# Reading the binding surface of a PqqD family chaperone

A tryptophan, with its broad double ring, sits on the β-sheet of this target, an HPr-rel-A system PqqD family peptide chaperone from Oxalobacteraceae. An 82-residue minibinder lays its second helix across that sheet and pairs a short strand with the sheet's edge. All structures and binding effects here are computed, not measured, and may be mistaken.

Target sequence: MSKPMIWHIISPLSLHMRVWGNEAVAYDALSGNTHLLSLAAAQVLAKIREAPAHAASLAQVLTDLAPGESIDESHAKLEAILAELAGIFLITPAAP

Starting binder: MKNEKEIIELIFETFELQKEIKEVASDPEESVDDRLELGQKFLKVLKKLKELSEKSEVSDELQYLVQKILKKNGKNYSFIDG

Structure prediction before any mutation:
């Protein structure tokens, strides 16, 4: 459970995104790295870019994309997305 | 097999896109939009190459080359499937 963690964009000024249909591209100008994101991952990342966010608000983004899924399924999916985005150095968690 | 020609064409496309990306990256007037557009094209080609090679019976030599290309570019280009 990650409810005390707030997720932040590591370098907000260097992160650039563009959505094409059901996919997006994220470009990090500091590293030069480029990533193809699913719509779900892109929406999570975009939400964090608007403002640092707790897992609960990010899980709601996924619930809105797939209303037939349970809240537990949305949280599991979110944990995977956050791990992947953190693993490519786009986001980082902070404890309160 | 019957997808080997398409795989070879995708390989050539990765080389052409890599050249274009290097030219944009070395340009002092590089625009973020150009990086996003070329990056998107490159990522889509890499994804097609990966998927087609997984579905196709191709020679061991061609499969090896595909895997080298995917591995080499995996440092700077990735897919987040979430």
């Amino acid at each position: 459970m990650s409810k005390p963690m707030i997720w932040h964009i590591i370098s907000p000024l260097s992160l650039h995104m563009r959505v094409w249909g059901n996919e997006a591209v994220a470009y990090d100008a500091l590293s030069g790295n480029t990533h193809l994101l699913s719509l779900a991952a892109a929406q999570v990342l975009a939400k964090i870019r608007e403002a640092p966010a707790h897992a609960a608000s990010l899980a709601q983004v996924l619930t809105d994309l797939a209303p037939g899924e349970s809240i537990d399924e949305s949280h599991a999916k979110l944990e995977a997305i956050l791990a992947e985005l953190a693993g490519i150095f786009l986001i980082t968690p902070a404890a309160p | 097999m019957k997808n080997e020609k398409e795989i070879i064409e995708l390989i050539f496309e990765t080389f052409e896109l890599q050249k274009e990306i290097k030219e944009v990256a070395s340009d002092p007037e590089e625009s973020v939009d150009d990086r996003l557009e070329l990056g998107q094209k490159f990522l889509k080609v890499l994804k097609k190459l990966k998927e087609l090679s997984e579905k196709s019976e191709v020679s061991d030599e061609l499969q090896y080359l595909v895997q080298k290309i995917l591995k080499k570019n995996g440092k700077n280009y990735s897919f987040i499937d979430g």

Each variant makes one or two swaps in the parent sequence, the best binder so far, and is compared with it.

## The helix across the sheet

What happens with Gly39→Lys, in the binder's second helix? Predicted affinity falls sharply, and the variant has no reliable pose. The glycine only grazes the target's Thr34, so there may be no room for a long, charged side chain.

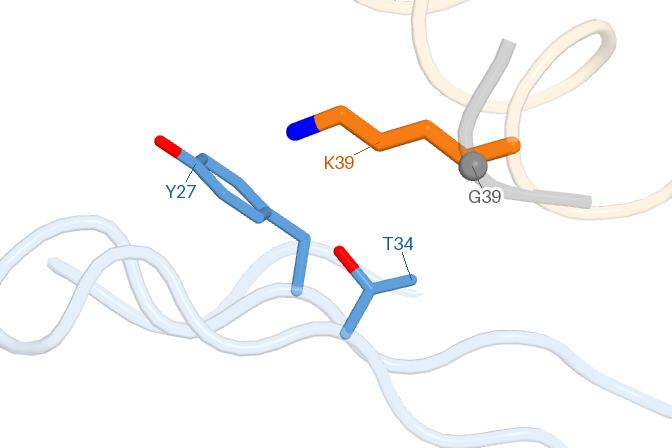
Gly39→Lys near the target's Tyr27 and Thr34, with the old side chain gray, the new one orange and target residues blue. The close-ups each come from a single predicted structure, whose polar contacts are dashed; some don't hold up in repeat predictions, and the text doesn't count them.

How does Leu36→Tyr in that helix fare alongside Asp81→Leu in the tail? The pair is predicted to be strongly deleterious, again leaving the pose uncertain. The binder's Leu36 rests on the target's His16, Val25 and Tyr27, while the backbone of Asp81 hydrogen-bonds to the target's Ser38. Tyrosine may be too bulky, but either swap could be responsible.

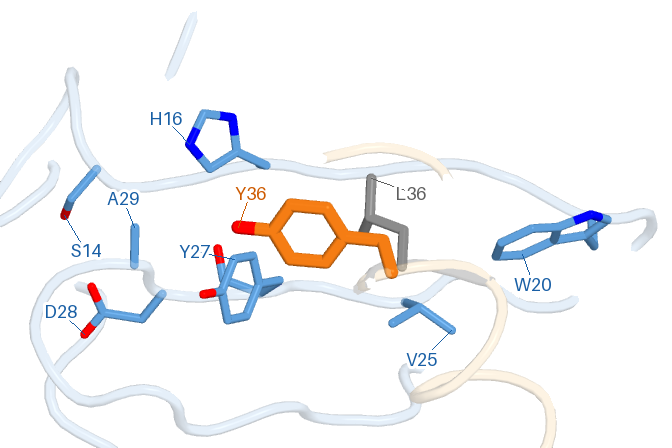
Leu36→Tyr, laid onto the earlier pose, near the target's His16, Trp20, Val25 and Tyr27.

## The approach to the strand, and the strand itself

What about Lys41→Glu in the second helix with Asn76→Lys, just before the strand? Predicted affinity rises, and both swaps enter the parent sequence. Position 41 has no steady target contact either way. Lys76 keeps the backbone hydrogen bond to the target's Thr34 but loses asparagine's bond to the target's Asn33.

The gains appear in the loop before the second helix. There the binder's Pro28 now touches the target's Ala29 and hydrogen-bonds through its backbone to Tyr27, and the binder's Glu29 bonds to the target's His16. The binder may settle differently, though neither swap can be credited alone.

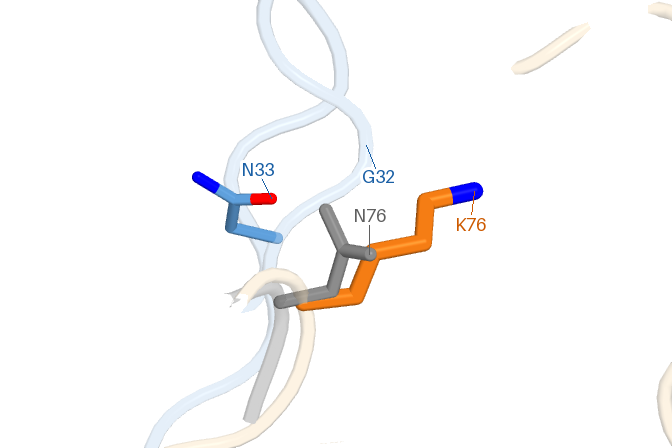
Asn76→Lys beside the target's Gly32 and Asn33.

Does the helix swap Arg35→Trp, combined with Lys76→Thr, change the picture? The predicted effect is strongly negative, and no dependable pose emerges. In the parent, Arg35 lies against the target's Tyr27 and Lys76 pairs with the backbone of the target's Thr34. A rigid indole might fit poorly, or a branched threonine might disturb the end of the third helix.

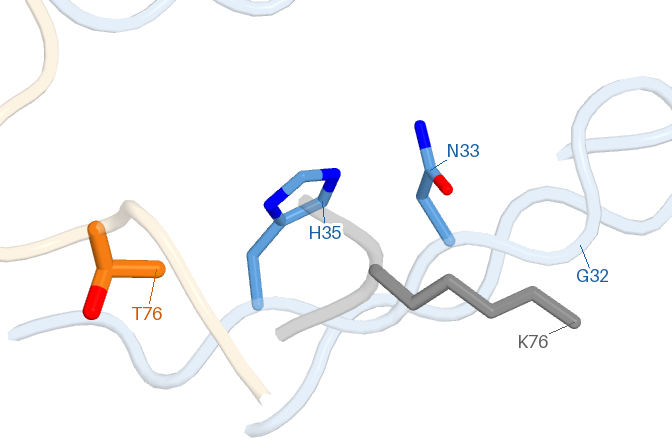
Lys76→Thr, laid onto the earlier pose, near the target's Gly32, Asn33 and His35.

Within the strand, what does Phe79→Ile do? It is predicted to be neutral, so the parent stays. Both side chains lean on the target's Leu36, suggesting that a ring is not required. Elsewhere, a salt bridge forms between the binder's Glu37 and the target's Arg18, while one between the binder's Lys44 and the target's Glu23 disappears.

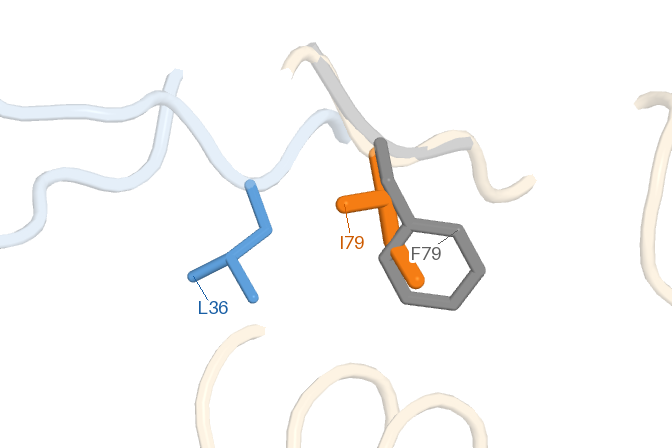
Phe79→Ile next to the target's Leu36.

## The loop and the second helix

Suppose two side chains each lose a carbon: what comes of Gln18→Asn in the first helix with Glu29→Asp in the loop? This variant scores far below the parent. Position 18 makes no steady target contact in either form. Asp29 loses glutamate's contacts with the target's His16 and Ala29, and the binder's Pro28 lets go too. Shorter reach is a plausible cause, although an indirect effect from position 18 remains possible.

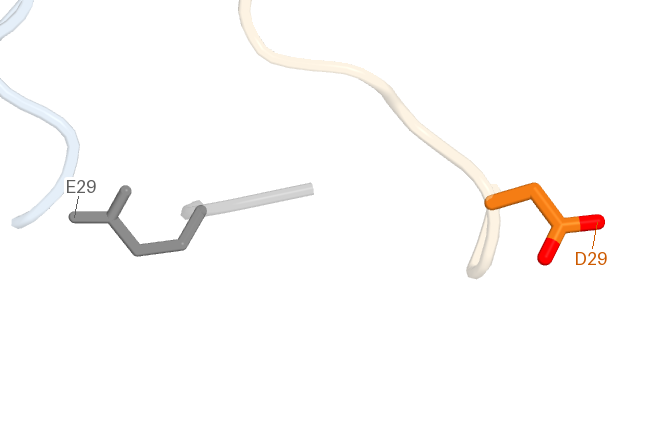
Glu29→Asp, with the old binder laid onto the new pose and no target residue close enough to draw.

How does Leu36→Ile, a change of shape at the same size, turn out? It is predicted to be very harmful. Isoleucine still meets the target's His16, Arg18 and Tyr27 but misses Val25, and the binder's Pro28 and Glu29 lose their hold. Branching next to the backbone probably changes how the helix sits on the sheet.

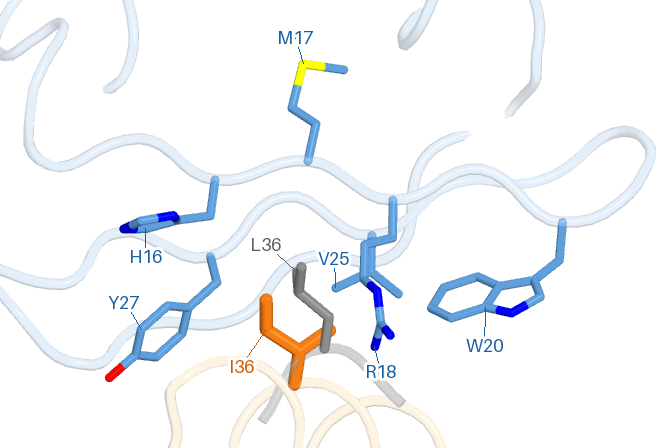
Leu36→Ile among the target's His16, Arg18, Val25 and Tyr27.

One helical turn along, what does Gln40→His bring? The swap is predicted to be beneficial and is carried forward. Like glutamine, histidine lies against the target's Trp20 and Val25, but it adds a hydrogen bond to the target's Glu23. A flat ring with polar nitrogens seems suited to this border between greasy and charged surface. The binder's Glu37 also gains a salt bridge to the target's Arg18, and its Lys44 nestles against Glu23.

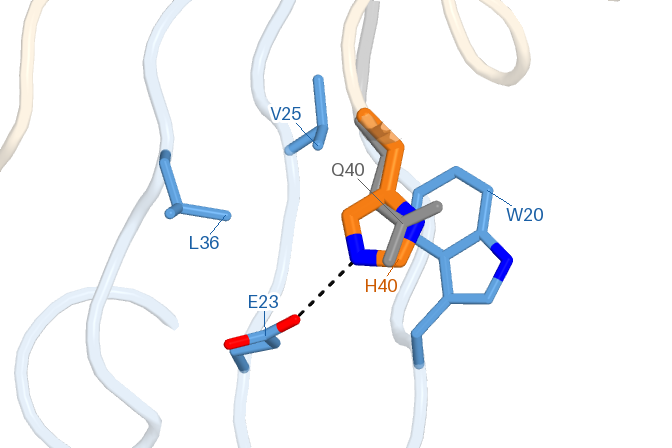
Gln40→His near the target's Trp20, Glu23, Val25 and Leu36.

## The strand and the far end of the helix

In this new parent, what is the effect of Phe79→Leu? Predicted affinity falls. Leucine still touches the target's Leu36, but the binder's neighboring Ile80 loses contact with the target's Leu85. The strand may shift, though the contacts do not explain why leucine differs from isoleucine.

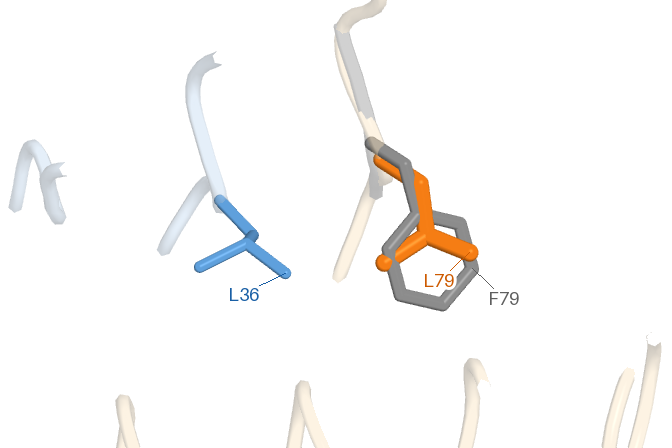
Phe79→Leu beside the target's Leu36.

And a charge reversal farther along the second helix, Glu54→Lys? It is predicted to be harmless but no help, and is not kept. Neither side chain has a steady partner on the target, which likely accounts for the indifference.

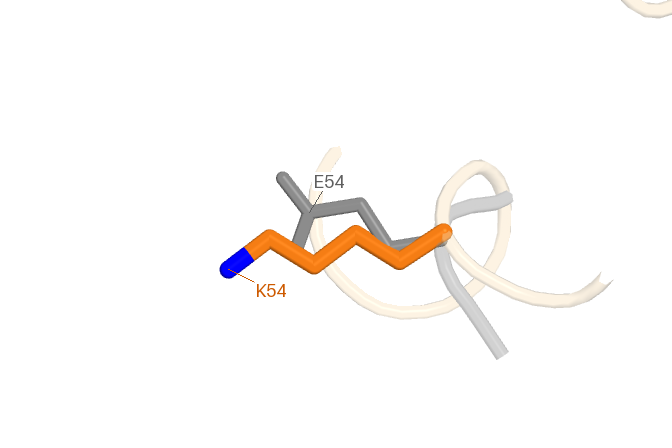
Glu54→Lys, with no target residue near enough to be drawn.

## The sheet face and the binder's ends of contact

What if Leu36→Ile is paired with the loop swap Glu29→Asn? The predicted effect is negative. Ile36 gives up the target's His16 and Met17 and picks up Trp20. Asn29 holds no steady contact, the binder's Pro28 detaches, and its Lys44 no longer rests on the target's Glu23, although its Asp81 gains a backbone bond to the target's Ser38. Isoleucine alone released the loop in the previous parent, so the asparagine need not be the cause.

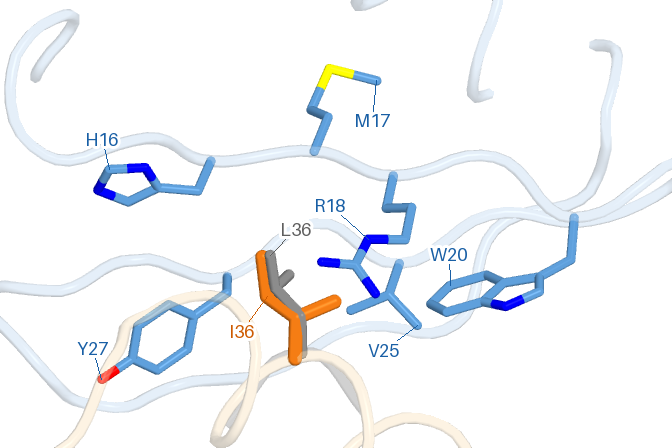
Leu36→Ile near the target's His16, Met17, Arg18, Trp20, Val25 and Tyr27.

Where does Leu36→Phe lead when joined by Gly82→Ser at the binder's tip? Predicted affinity drops steeply. Phenylalanine keeps all of leucine's partners and adds the target's Trp20. Serine bonds to the target's Ser38 and Glu84, which glycine only brushes. Yet the binder's Pro28 and Glu29 lose their grip, perhaps because the ring props the helix up. Whichever swap is responsible, more local contact does not guarantee a better prediction.

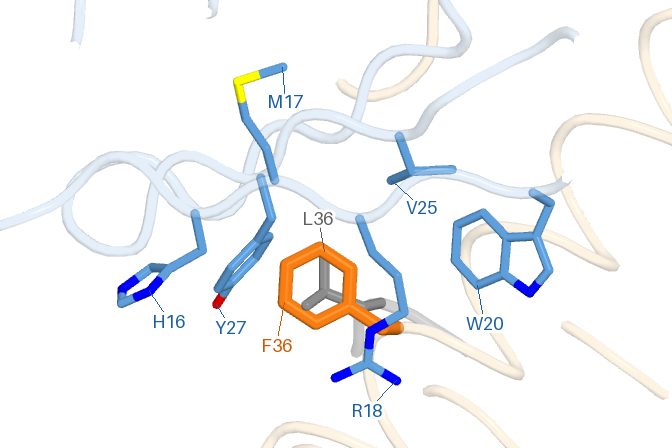
Leu36→Phe among the target's His16, Met17, Arg18, Trp20, Val25 and Tyr27.

## Strand pairing and helix packing

How does the strand respond to Ser78→Val? The swap is predicted to be strongly deleterious. Serine hydrogen-bonds to the target's His35 and pairs, backbone to backbone, with its Thr34 and Leu36. Valine presses against the target's His35 and Ile88, but of those bonds keeps only the one to Leu36. The binder's Ile80 also loses the target's Leu85, and its Lys44 stops resting on Glu23. Although valine generally suits strands, this spot appears to favor a small polar group.

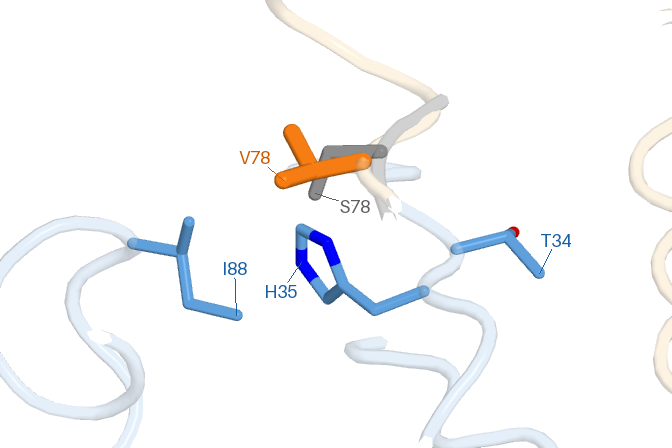
Ser78→Val near the target's Thr34, His35 and Ile88.

Next door, what follows from introducing a charge with Phe79→Arg? The variant scores about level with the parent, which is retained. Arginine still contacts the target's Leu36, presumably through its hydrocarbon stem. With isoleucine tolerated and leucine not, greasiness alone cannot explain this position.

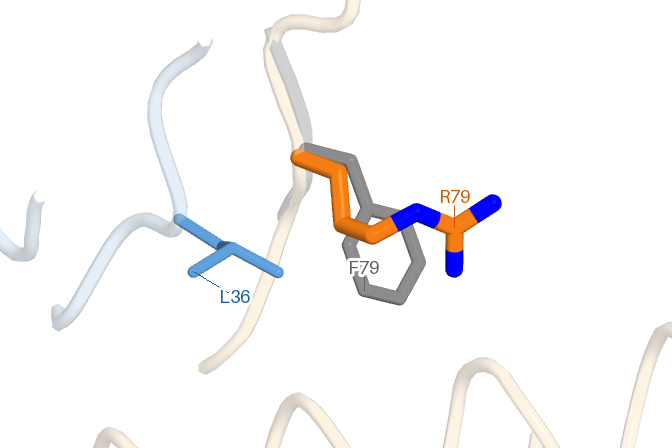
Phe79→Arg alongside the target's Leu36.

What do Glu29→Tyr in the loop and Leu43→Gln in the helix do together? They are predicted to be very harmful. Leu43 covers the target's Thr34, His35 and Leu36, whereas glutamine rests only on Leu36 and bonds to the backbone of Thr34. The binder's Ser78 loses its own bond to Thr34, hinting at competition. Tyr29 finds no steady partner and Pro28 comes away. New contacts from the binder's Lys76 and Gly82 do not compensate, and the two swaps cannot be judged separately.

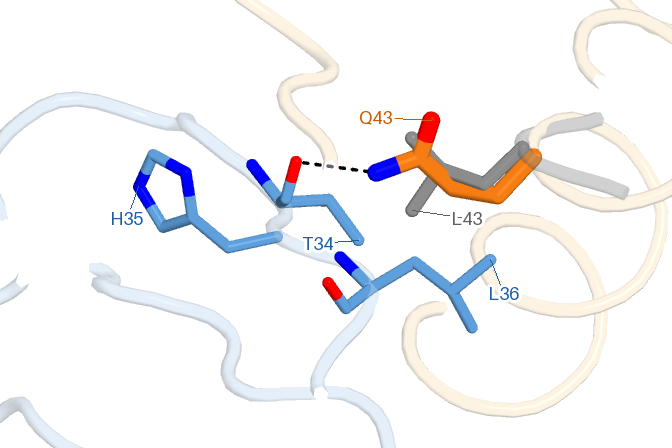
Leu43→Gln near the target's Thr34, His35 and Leu36.

What becomes of the design with the flexible Leu36→Met? It scores below the parent. Methionine touches the same target residues as leucine, namely His16, Met17, Arg18, Val25 and Tyr27, but the binder's Pro28 and Glu29 again disengage. Leucine's exact shape may be what lets helix and loop sit down together.

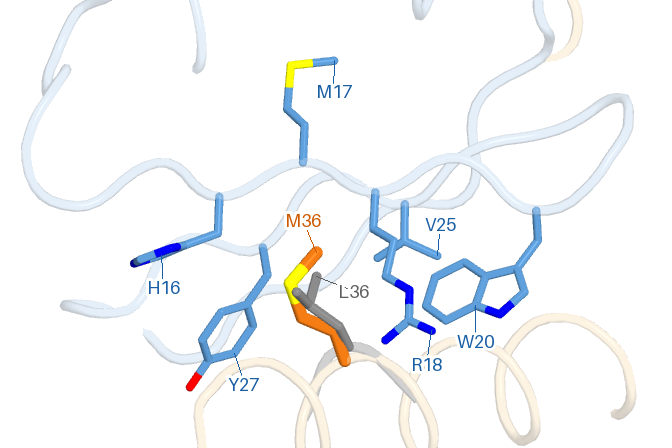
Leu36→Met among the target's His16, Met17, Arg18, Val25 and Tyr27.

## What this surface asks of a binder

The best design carries Gln40→His, Lys41→Glu and Asn76→Lys. It scores far above the start, with a confidently predicted interface.

Its sequence: MKNEKEIIELIFETFELQKEIKEVASDPEESVDDRLELGHEFLKVLKKLKELSEKSEVSDELQYLVQKILKKNGKKYSFIDG

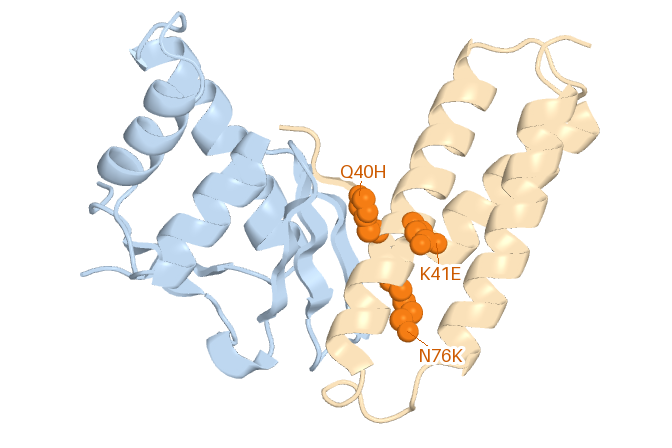
The final complex, with the target pale blue, the binder pale orange and side chains that differ from the start as orange spheres.

On the sheet face, the predictions favor leucine at binder position 36, against the target's His16, Val25 and Tyr27, and histidine at 40, between its Trp20 and Glu23. They support keeping Gly39 small and, less certainly, Leu43 nonpolar and Arg35 against the target's Tyr27. Around this core, the binder's Asp33 and Glu37 pair with the target's Arg18, and its Lys44 with Glu23. The favored models also keep the loop's Pro28 and Glu29 on the target.

At the sheet's edge, they favor unbroken backbone pairing with the target's Thr34, Leu36 and Ser38. The binder's small, polar Ser78 bonds to the target's His35, while its Ile80 reaches the target's helices. Position 79 has some latitude, and 54 tolerates a charge reversal.

The predictions argue against lysine at 39, valine at 78, leucine at 79 and reshaping position 36, and they urge caution over any change that lifts the loop off the target.